# Mutating a nanobody against archaeal ribonuclease P protein component 1

The target, ribonuclease P protein component 1 from Archaea: MTADILRHELIGLEIEVVTSPNSSLVGIKGKIIDETRNTLRIQGRGKVLTIMKNAIVFRASIGGRIVEIDGSSIMGRPEDRIKK

The starting nanobody (VHH): DVQLVESGGGLVQAGGSLRLSCAASGFTVGDNDMYWGRQAPGKGREWVSGIAGGPRITAYASSVKGRFTISRDNAKNTLYLQMNNLKPEDTALYYCVKARVNGFLDPGPGSPNDYWGQGTQVTVSS

Modelled complex:
Amino acid sequence: MTADILRHELIGLEIEVVTSPNSSLVGIKGKIIDETRNTLRIQGRGKVLTIMKNAIVFRASIGGRIVEIDGSSIMGRPEDRIKK
Amino acid sequence: DVQLVESGGGLVQAGGSLRLSCAASGFTVGDNDMYWGRQAPGKGREWVSGIAGGPRITAYASSVKGRFTISRDNAKNTLYLQMNNLKPEDTALYYCVKARVNGFLDPGPGSPNDYWGQGTQVTVSS
């Protein structure tokens, strides 16, 4: 179950954007430093980007595994995702 | 009752492809964490790939990244593993697994207390 990851571990994850309808987002790397209802704030090299969750599929290494997360599937507050 | 029936294994040459299927009953595939494990001859079990119930989150062991793809078809209540660019070291008995309580990203080869199928043999010749 990755629900605990969504609740407890998104902030701090090093990620790479793999897919986006906005091609300028593909390949962006950084650390998630904040999460809102519909956005992620990503700290890259000297810049902070605010990206809509539903605009990206992103990759992270978690527990020695390569995880791909469809940002559209994590819309909403963490507590709302976990309750169901 | 939970039942998992794997199919699609076989003998294939290195570089080839296979698609494994896991027909599930007793639960809804789309609502449950599920994963594929494998066990090579003389070795312990190895976690291969998982998919979260609900949101579209997939995960892969580094040894299969870029070659294997996990997916599901909720209408058929079936889990799949597409295996491309197969290597002799992929030879193993492959198990479909439904997680009981713990997340599929927990360390190790998967919990023996999860629900395991009987397995389907994949043999990759050089």

Residues are numbered sequentially along each chain, without an antibody numbering scheme. All structures and effects on binding were computed, and none was measured.

The site centered on a target strand running from Arg65 to Asp70, along with helical residues Thr2, Leu6 and Ser73. The binder's CDR2 and adjoining framework paired with this strand through backbone hydrogen bonds, while CDR3 lay against the target's Thr2, Arg65 and Val67.

Each variant was built on and compared with the template, meaning the best design up to that point. Every mutation was in the binder.

## Arginine in place of Gly30, serine in place of Thr58, glycine in place of Asp106

Gly30 in CDR1 had no steady contact. Thr58 in CDR2 paired with the backbone of target Glu68, and Asp106 in CDR3 had a backbone hydrogen bond to target Arg65. In this variant, predicted recognition of the target was better, and it became the template.

Ser58 kept the pairing, while Arg30 and Gly106 made no lasting contact. The pose shifted, bringing binder Arg56 to target Ser72 and binder Phe104 onto target Leu6. That repositioning may have helped, but no single mutation could be credited.

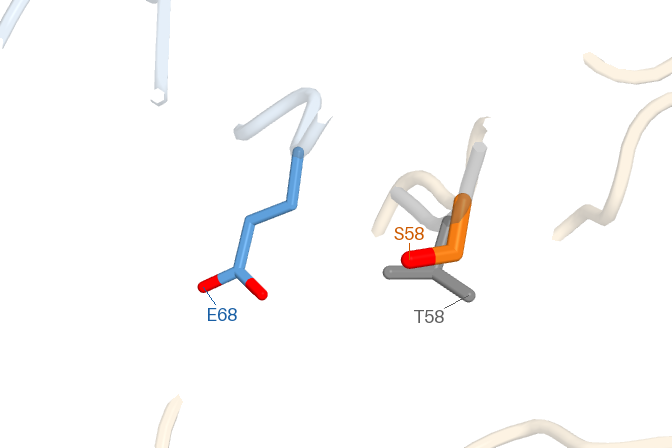
Serine in place of Thr58 beside target Glu68, with the old side chain gray, the new one orange and target residues blue. Throughout, dashed lines are the polar contacts of just the one model drawn; the text counts only contacts that most of the models share.

## Lysine in place of Arg56, arginine in place of Val101, isoleucine in place of Phe104

Arg56 in CDR2 formed a salt bridge and backbone pairing with target Asp70, and also touched Ser72 and Ser73. In CDR3, Val101 had no steady partner and Phe104 rested on target Ala3 and Leu6. With these mutations, binding was predicted to be better, and all were carried forward.

Lys56 kept the pairing without the salt bridge, Arg101 stayed free, and Ile104 made a backbone hydrogen bond to target Arg65. The pose moved again, giving up contacts with target Arg7 and settling binder Leu105 on target Ile5 and Ile62. This hydrophobic packing plausibly outweighed the lost polar contacts.

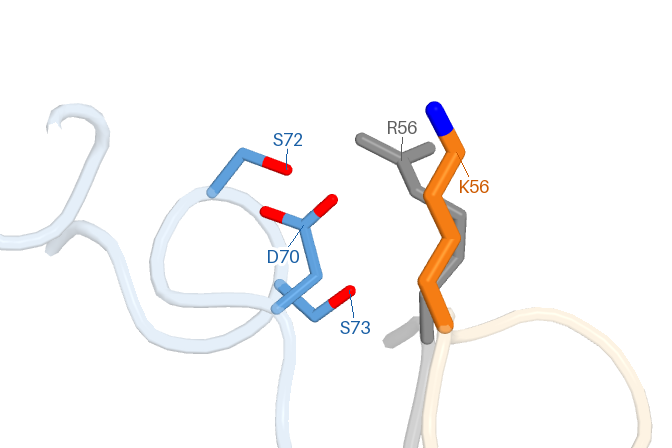
Lysine in place of Arg56, with target Asp70, Ser72 and Ser73.

## Asparagine in place of Ser58

Ser58 met target Glu68 backbone to backbone. The mutation yielded a binder expected to grip the target about as firmly as the template, which was retained.

Asn58 paired in the same way, although binder Tyr60 no longer packed on Glu68. A contact made by the main chain probably left some freedom in the side chain.

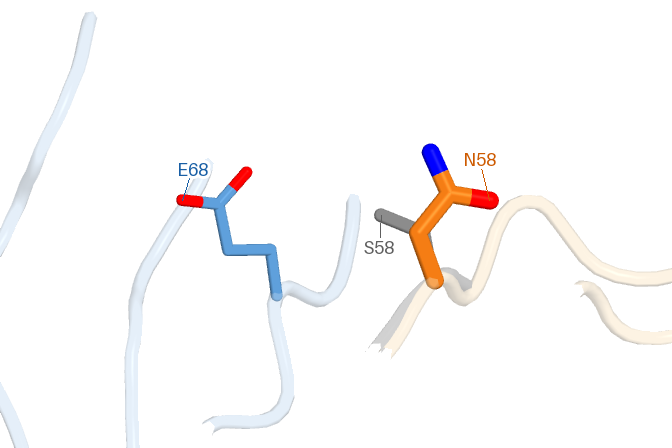
Asparagine in place of Ser58, with target Glu68.

## Alanine in place of Pro55, leucine in place of Ile57, asparagine in place of Pro107

In CDR2, Pro55 grazed target Leu6 and Ser73, and Ile57 packed against target Ile5 and Ile69. Pro107 in CDR3 brushed target Arg65. Predicted recognition was far poorer in this variant, so the template stayed.

The binder could not be placed reliably, leaving no contacts to interpret. Removing prolines may have loosened the loops, or leucine may have fitted less well than the β-branched isoleucine.

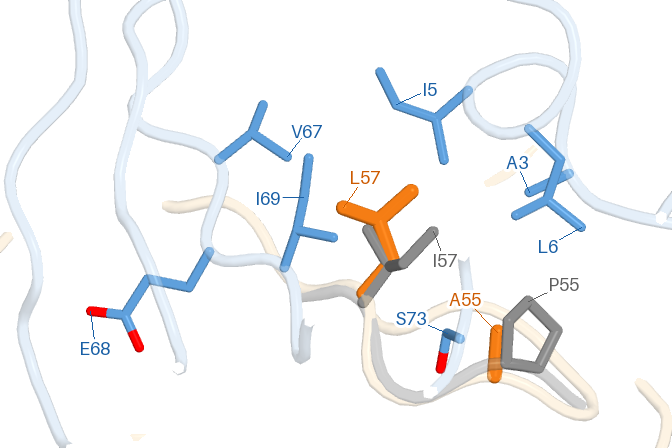
Leucine in place of Ile57 and alanine in place of Pro55, overlaid on the template's pose near target Ile5, Leu6, Ile69 and Ser73.

## Arginine in place of Lys56, phenylalanine in place of Leu105, leucine in place of Gly106

Lys56 paired with target Asp70, Leu105 lay on target Ile5 and Ile62, and the Gly106 backbone now bonded to target Arg65. With these mutations, binding was predicted to be much poorer, and they were dropped.

Arg56 regained its salt bridge and Leu106 kept the backbone bond, but Phe105 moved to target Thr2, Leu6 and Val67. Leaving the patch that leucine had filled may have been the cost.

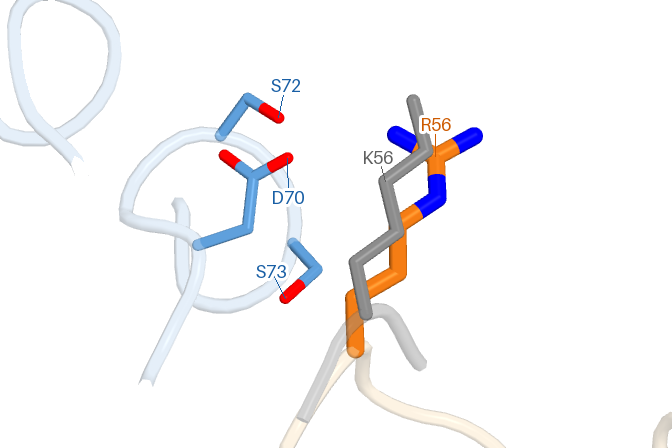
Arginine in place of Lys56, with target Asp70, Ser72 and Ser73.

## Tyrosine in place of Pro55

Pro55 made only glancing contact with target Leu6 and Ser73. Tyrosine yielded a binder predicted to grip more firmly, and this became the template.

Tyr55 packed on both residues and hydrogen-bonded to the backbone of target Lys83. Binder Asp33 also gained a hydrogen bond to target Thr2. The larger side chain probably filled space that proline had left open.

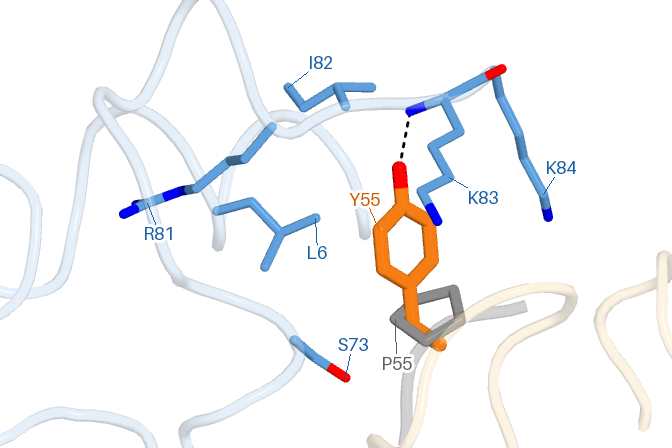
Tyrosine in place of Pro55, with target Leu6, Ser73 and Lys83.

## Asparagine in place of Tyr55, histidine in place of Asn102, alanine in place of Pro107

Tyr55 touched target Leu6, Ser73 and Lys83. In CDR3, Asn102 packed on target Met1 and hydrogen-bonded to Thr2, while Pro107 skimmed target Arg65. Modelled recognition was far poorer, and the variant was set aside.

Asn55 and His102 hardly reached the target, and binder Leu105 left target Ile62. The new backbone bond from Ala107 to Arg65 apparently could not offset these losses.

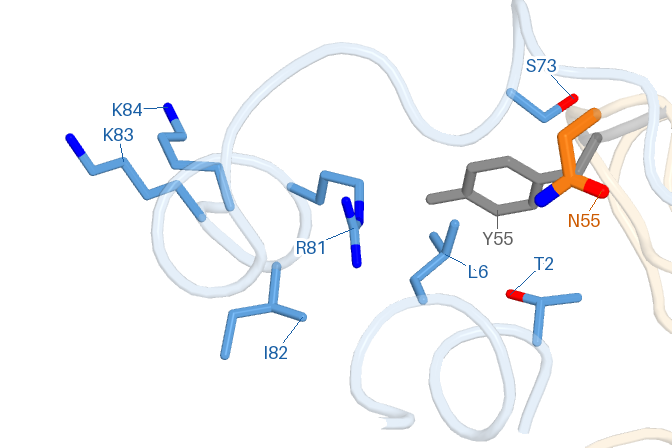
Asparagine in place of Tyr55, with target Leu6, Ser73 and Lys83.

## Glutamine in place of Gly53 and of Gly103, tyrosine in place of Gly106

Gly53 in CDR2 had no steady contact. Gly103 in CDR3 grazed target Arg65, to which the Gly106 backbone was bonded. With these mutations, binding was expected to be much poorer, and the template was kept.

Neither glutamine added a contact, and Tyr106 traded the Arg65 bond for a light touch on target Ile5. Glycine permits backbone angles that other residues resist, so the loops may have been strained.

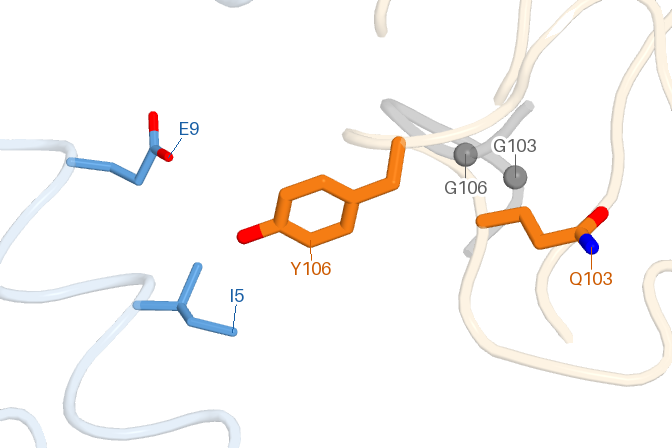
Tyrosine in place of Gly106 and glutamine in place of Gly103, with target Ile5 and Glu9.

## Proline in place of Ala52, lysine in place of Tyr55, proline in place of Gly103

Ala52 in CDR2 packed on target Thr2, Tyr55 spanned target Leu6, Ser73 and Lys83, and Gly103 brushed target Arg65. The mutations yielded a binder predicted to grip far less firmly, and none was kept.

Pro52 only grazed target Ala3, Lys55 held just Leu6, and Pro103 lost contact. Other contacts with target Met1, Thr2 and Ile5 also disappeared, perhaps because the rigid prolines reshaped the loops.

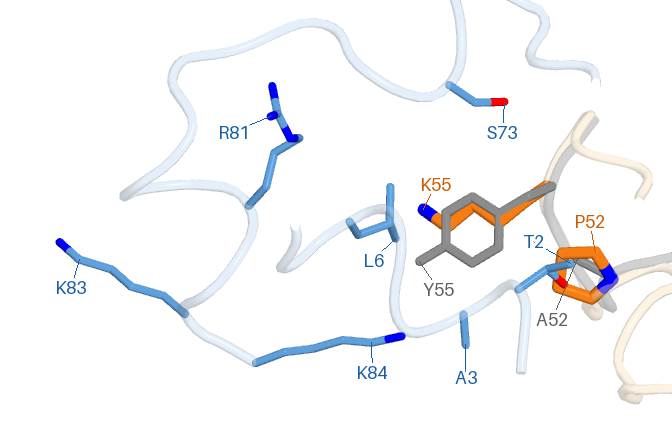
Lysine in place of Tyr55 and proline in place of Ala52, with target Thr2, Ala3, Leu6 and Ser73.

## Arginine in place of Lys56, threonine in place of Ser58, glycine in place of Ile104

Lys56 and Ser58 paired with target Asp70 and Glu68, and the Ile104 backbone bonded to target Arg65. In this variant, computed recognition was far poorer, leaving the template unchanged.

Both pairings survived, but Gly104 lost contact, and binder Asp33 and Tyr55 lost their hydrogen bonds. Added flexibility in CDR3 was a possible cause, though it could not be separated from the other mutations.

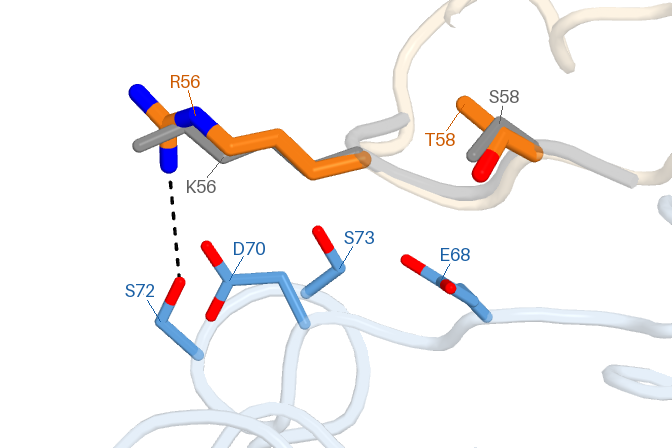
Arginine in place of Lys56 and threonine in place of Ser58, with target Glu68, Asp70, Ser72 and Ser73.

## Valine in place of Tyr55

Tyr55 packed on target Leu6 and Ser73 and bonded to Lys83. With valine, binding was predicted to be comparable, and the template kept tyrosine.

Val55 packed on Ser73 alone, and binder Asp33 lost its bond to target Thr2. Binder Ile57 gained target Ile5 and binder Lys65 gained target Arg59, which may have compensated. Neither the aromatic ring nor the Lys83 bond therefore seemed essential.

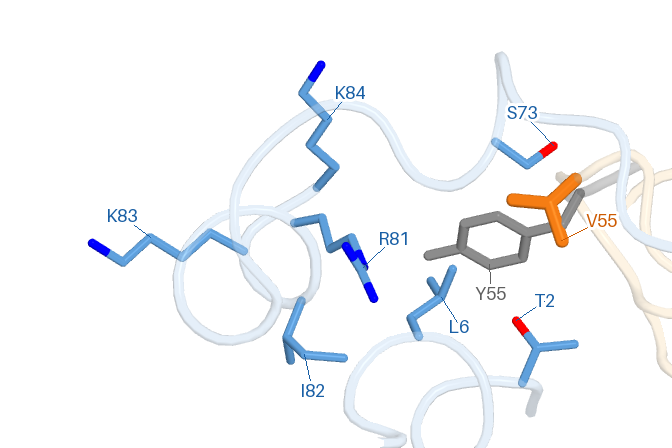
Valine in place of Tyr55, with target Leu6, Ser73 and Lys83.

## Histidine in place of Tyr55, phenylalanine in place of Leu105, alanine in place of Pro107

Tyr55 contacted target Leu6, Ser73 and Lys83. Leu105 nestled against target Met1, Ile5 and Ile62, and Pro107 skimmed target Arg65. These mutations yielded a binder expected to grip much less firmly, and they were discarded.

His55 retained only Leu6, while Phe105 and Ala107 made only faint contacts. Phenylalanine again missed the patch that leucine had occupied, suggesting a poor fit, although it was never tested alone.

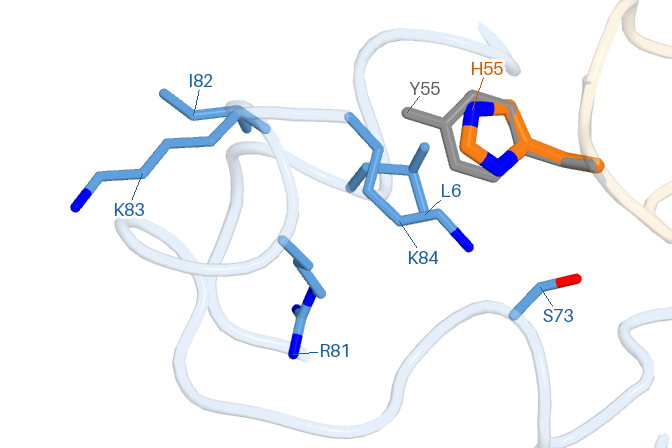
Histidine in place of Tyr55, with target Leu6, Ser73 and Lys83.

## Phenylalanine in place of Asp33

Asp33 in CDR1 hydrogen-bonded to target Thr2. In the phenylalanine variant, predicted recognition was poorer, so aspartate stayed.

Phe33 found no steady partner, and binder Leu105 slipped off target Ile5 and Ile62. The ring could not replace the hydrogen bond and may also have disturbed CDR3.

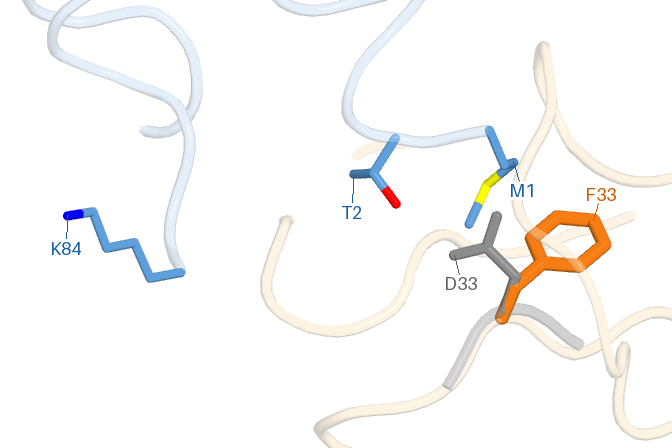
Phenylalanine in place of Asp33, with target Met1, Thr2 and Lys84.

## Asparagine in place of Ile57, isoleucine in place of Ala59, methionine in place of Gly106

Ile57 packed on target Leu6, Ile69 and Ser73, and Ala59 in CDR2 on target Val67. The Gly106 backbone bonded to target Arg65. With these mutations, binding was predicted to be far poorer, and the template remained.

No trustworthy pose emerged. Polar asparagine probably suited the hydrophobic surface badly, and the larger residues at 59 and 106 may have caused crowding.

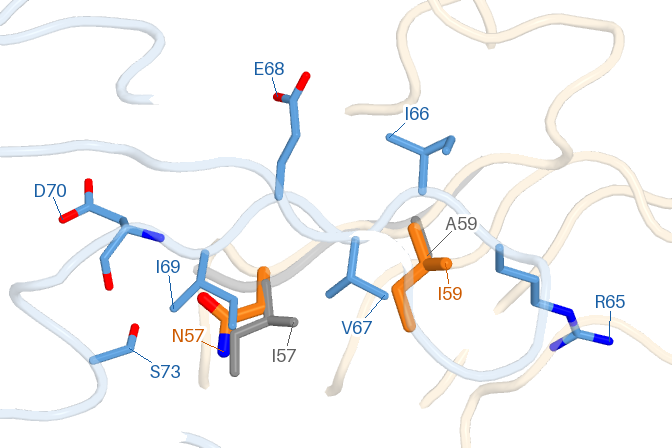
Asparagine in place of Ile57 and isoleucine in place of Ala59, overlaid on the template's pose near target Val67, Ile69 and Ser73.

## Tryptophan in place of Tyr55

Tyr55 combined packing on target Leu6 and Ser73 with a bond to Lys83. Tryptophan yielded a binder modelled to grip less firmly, and it was not adopted.

Trp55 kept the packing but lost the bond. Since valine had also lost that bond without penalty, the contacts did not fully explain the decline. The larger ring may have fitted awkwardly.

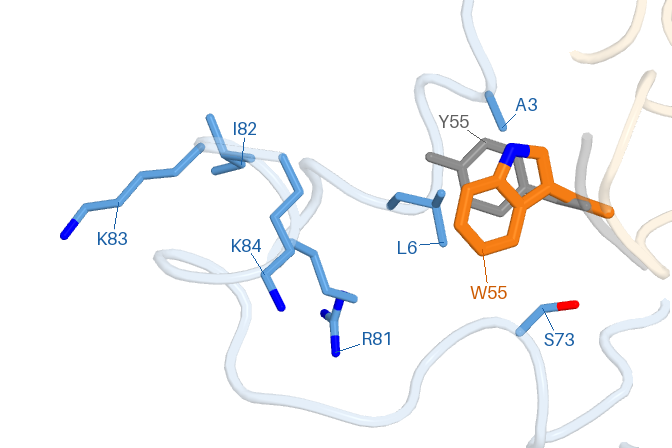
Tryptophan in place of Tyr55, with target Leu6, Ser73 and Lys83.

## Asparagine in place of Asp33, leucine in place of Ala59, methionine in place of Asn102

Asp33 and Asn102 hydrogen-bonded to target Thr2, with Asn102 also lying on Met1. Ala59 packed on target Val67. Predicted recognition was much poorer in this variant, which was not carried forward.

Leu59 still reached Val67, but Asn33 and Met102 merely brushed the target's N-terminus. Losing the polar contacts with Thr2 probably contributed.

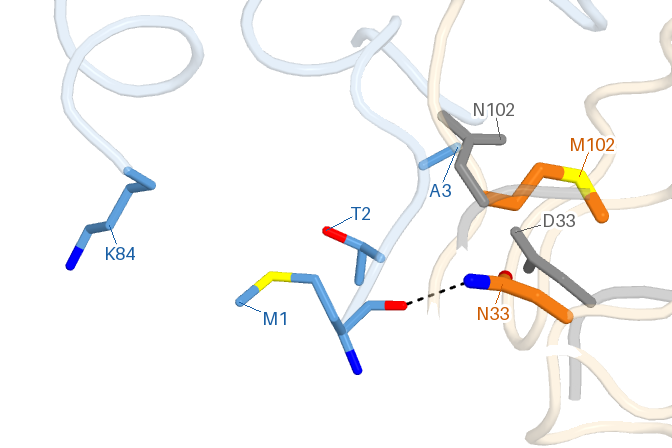
Methionine in place of Asn102 and asparagine in place of Asp33, with target Met1, Thr2 and Ala3.

## Glycine in place of Asp33

The template's Asp33 hydrogen-bonded to target Thr2. With glycine, binding was expected to be far poorer, and aspartate was retained.

Gly33 made no steady contact, and binder Tyr55, Tyr60 and Asn102 lost contacts with target Lys83, Glu68 and Met1, respectively. The Val55 variant had tolerated losing the Thr2 bond, so aspartate may also have helped organize the surrounding loops.

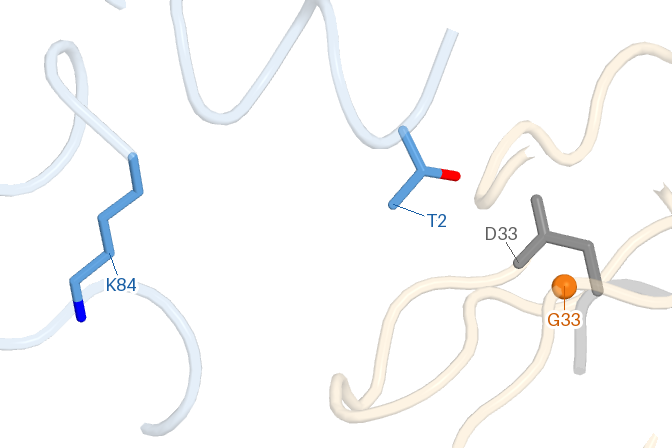
Glycine in place of Asp33, with target Thr2 and Lys84.

## The final design and what the target wants

The best design overall was the Tyr55 template: DVQLVESGGGLVQAGGSLRLSCAASGFTVRDNDMYWGRQAPGKGREWVSGIAGGYKISAYASSVKGRFTISRDNAKNTLYLQMNNLKPEDTALYYCVKARRNGILGPGPGSPNDYWGQGTQVTVSS

It also carried Arg30, Lys56, Ser58, Arg101, Ile104 and Gly106. Its interface was modelled with confidence, and it was predicted to bind far better than the starting nanobody.

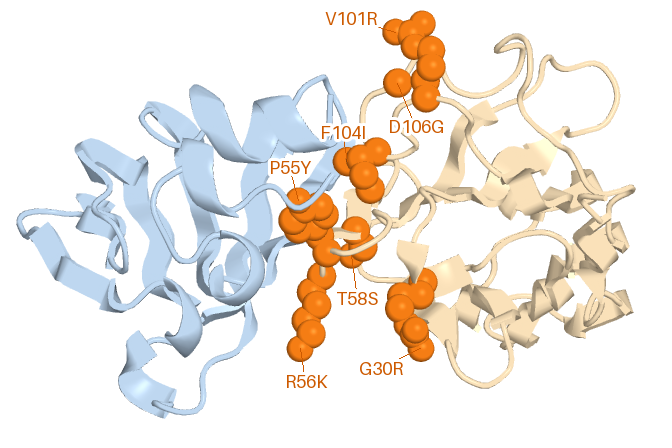
The final complex, with the target pale blue, the binder pale orange and side chains that differ from the start as orange spheres.

The predictions favored backbone pairing of binder positions 56, 58 and 60 with target Asp70, Glu68 and Ile66. Position 58 accepted serine or asparagine, and position 56 needed no salt bridge. Around this pairing, they favored aliphatic packing: binder Ile57 on target Leu6 and Ile69, Ala59 on Val67, and Leu105 on Met1, Ile5 and Ile62. Binder Trp47 and the backbone at 104 and 106 held target Arg65.

At binder position 55, tyrosine or valine was favored over tryptophan. Near target Thr2, the predictions favored the short polar side chains of binder Asp33 and Asn102, and argued against phenylalanine or glycine at 33. Replacing Ile57 or Pro107, putting phenylalanine at 105 and adding bulk at 106 also looked unfavorable, though each was tested only alongside other mutations.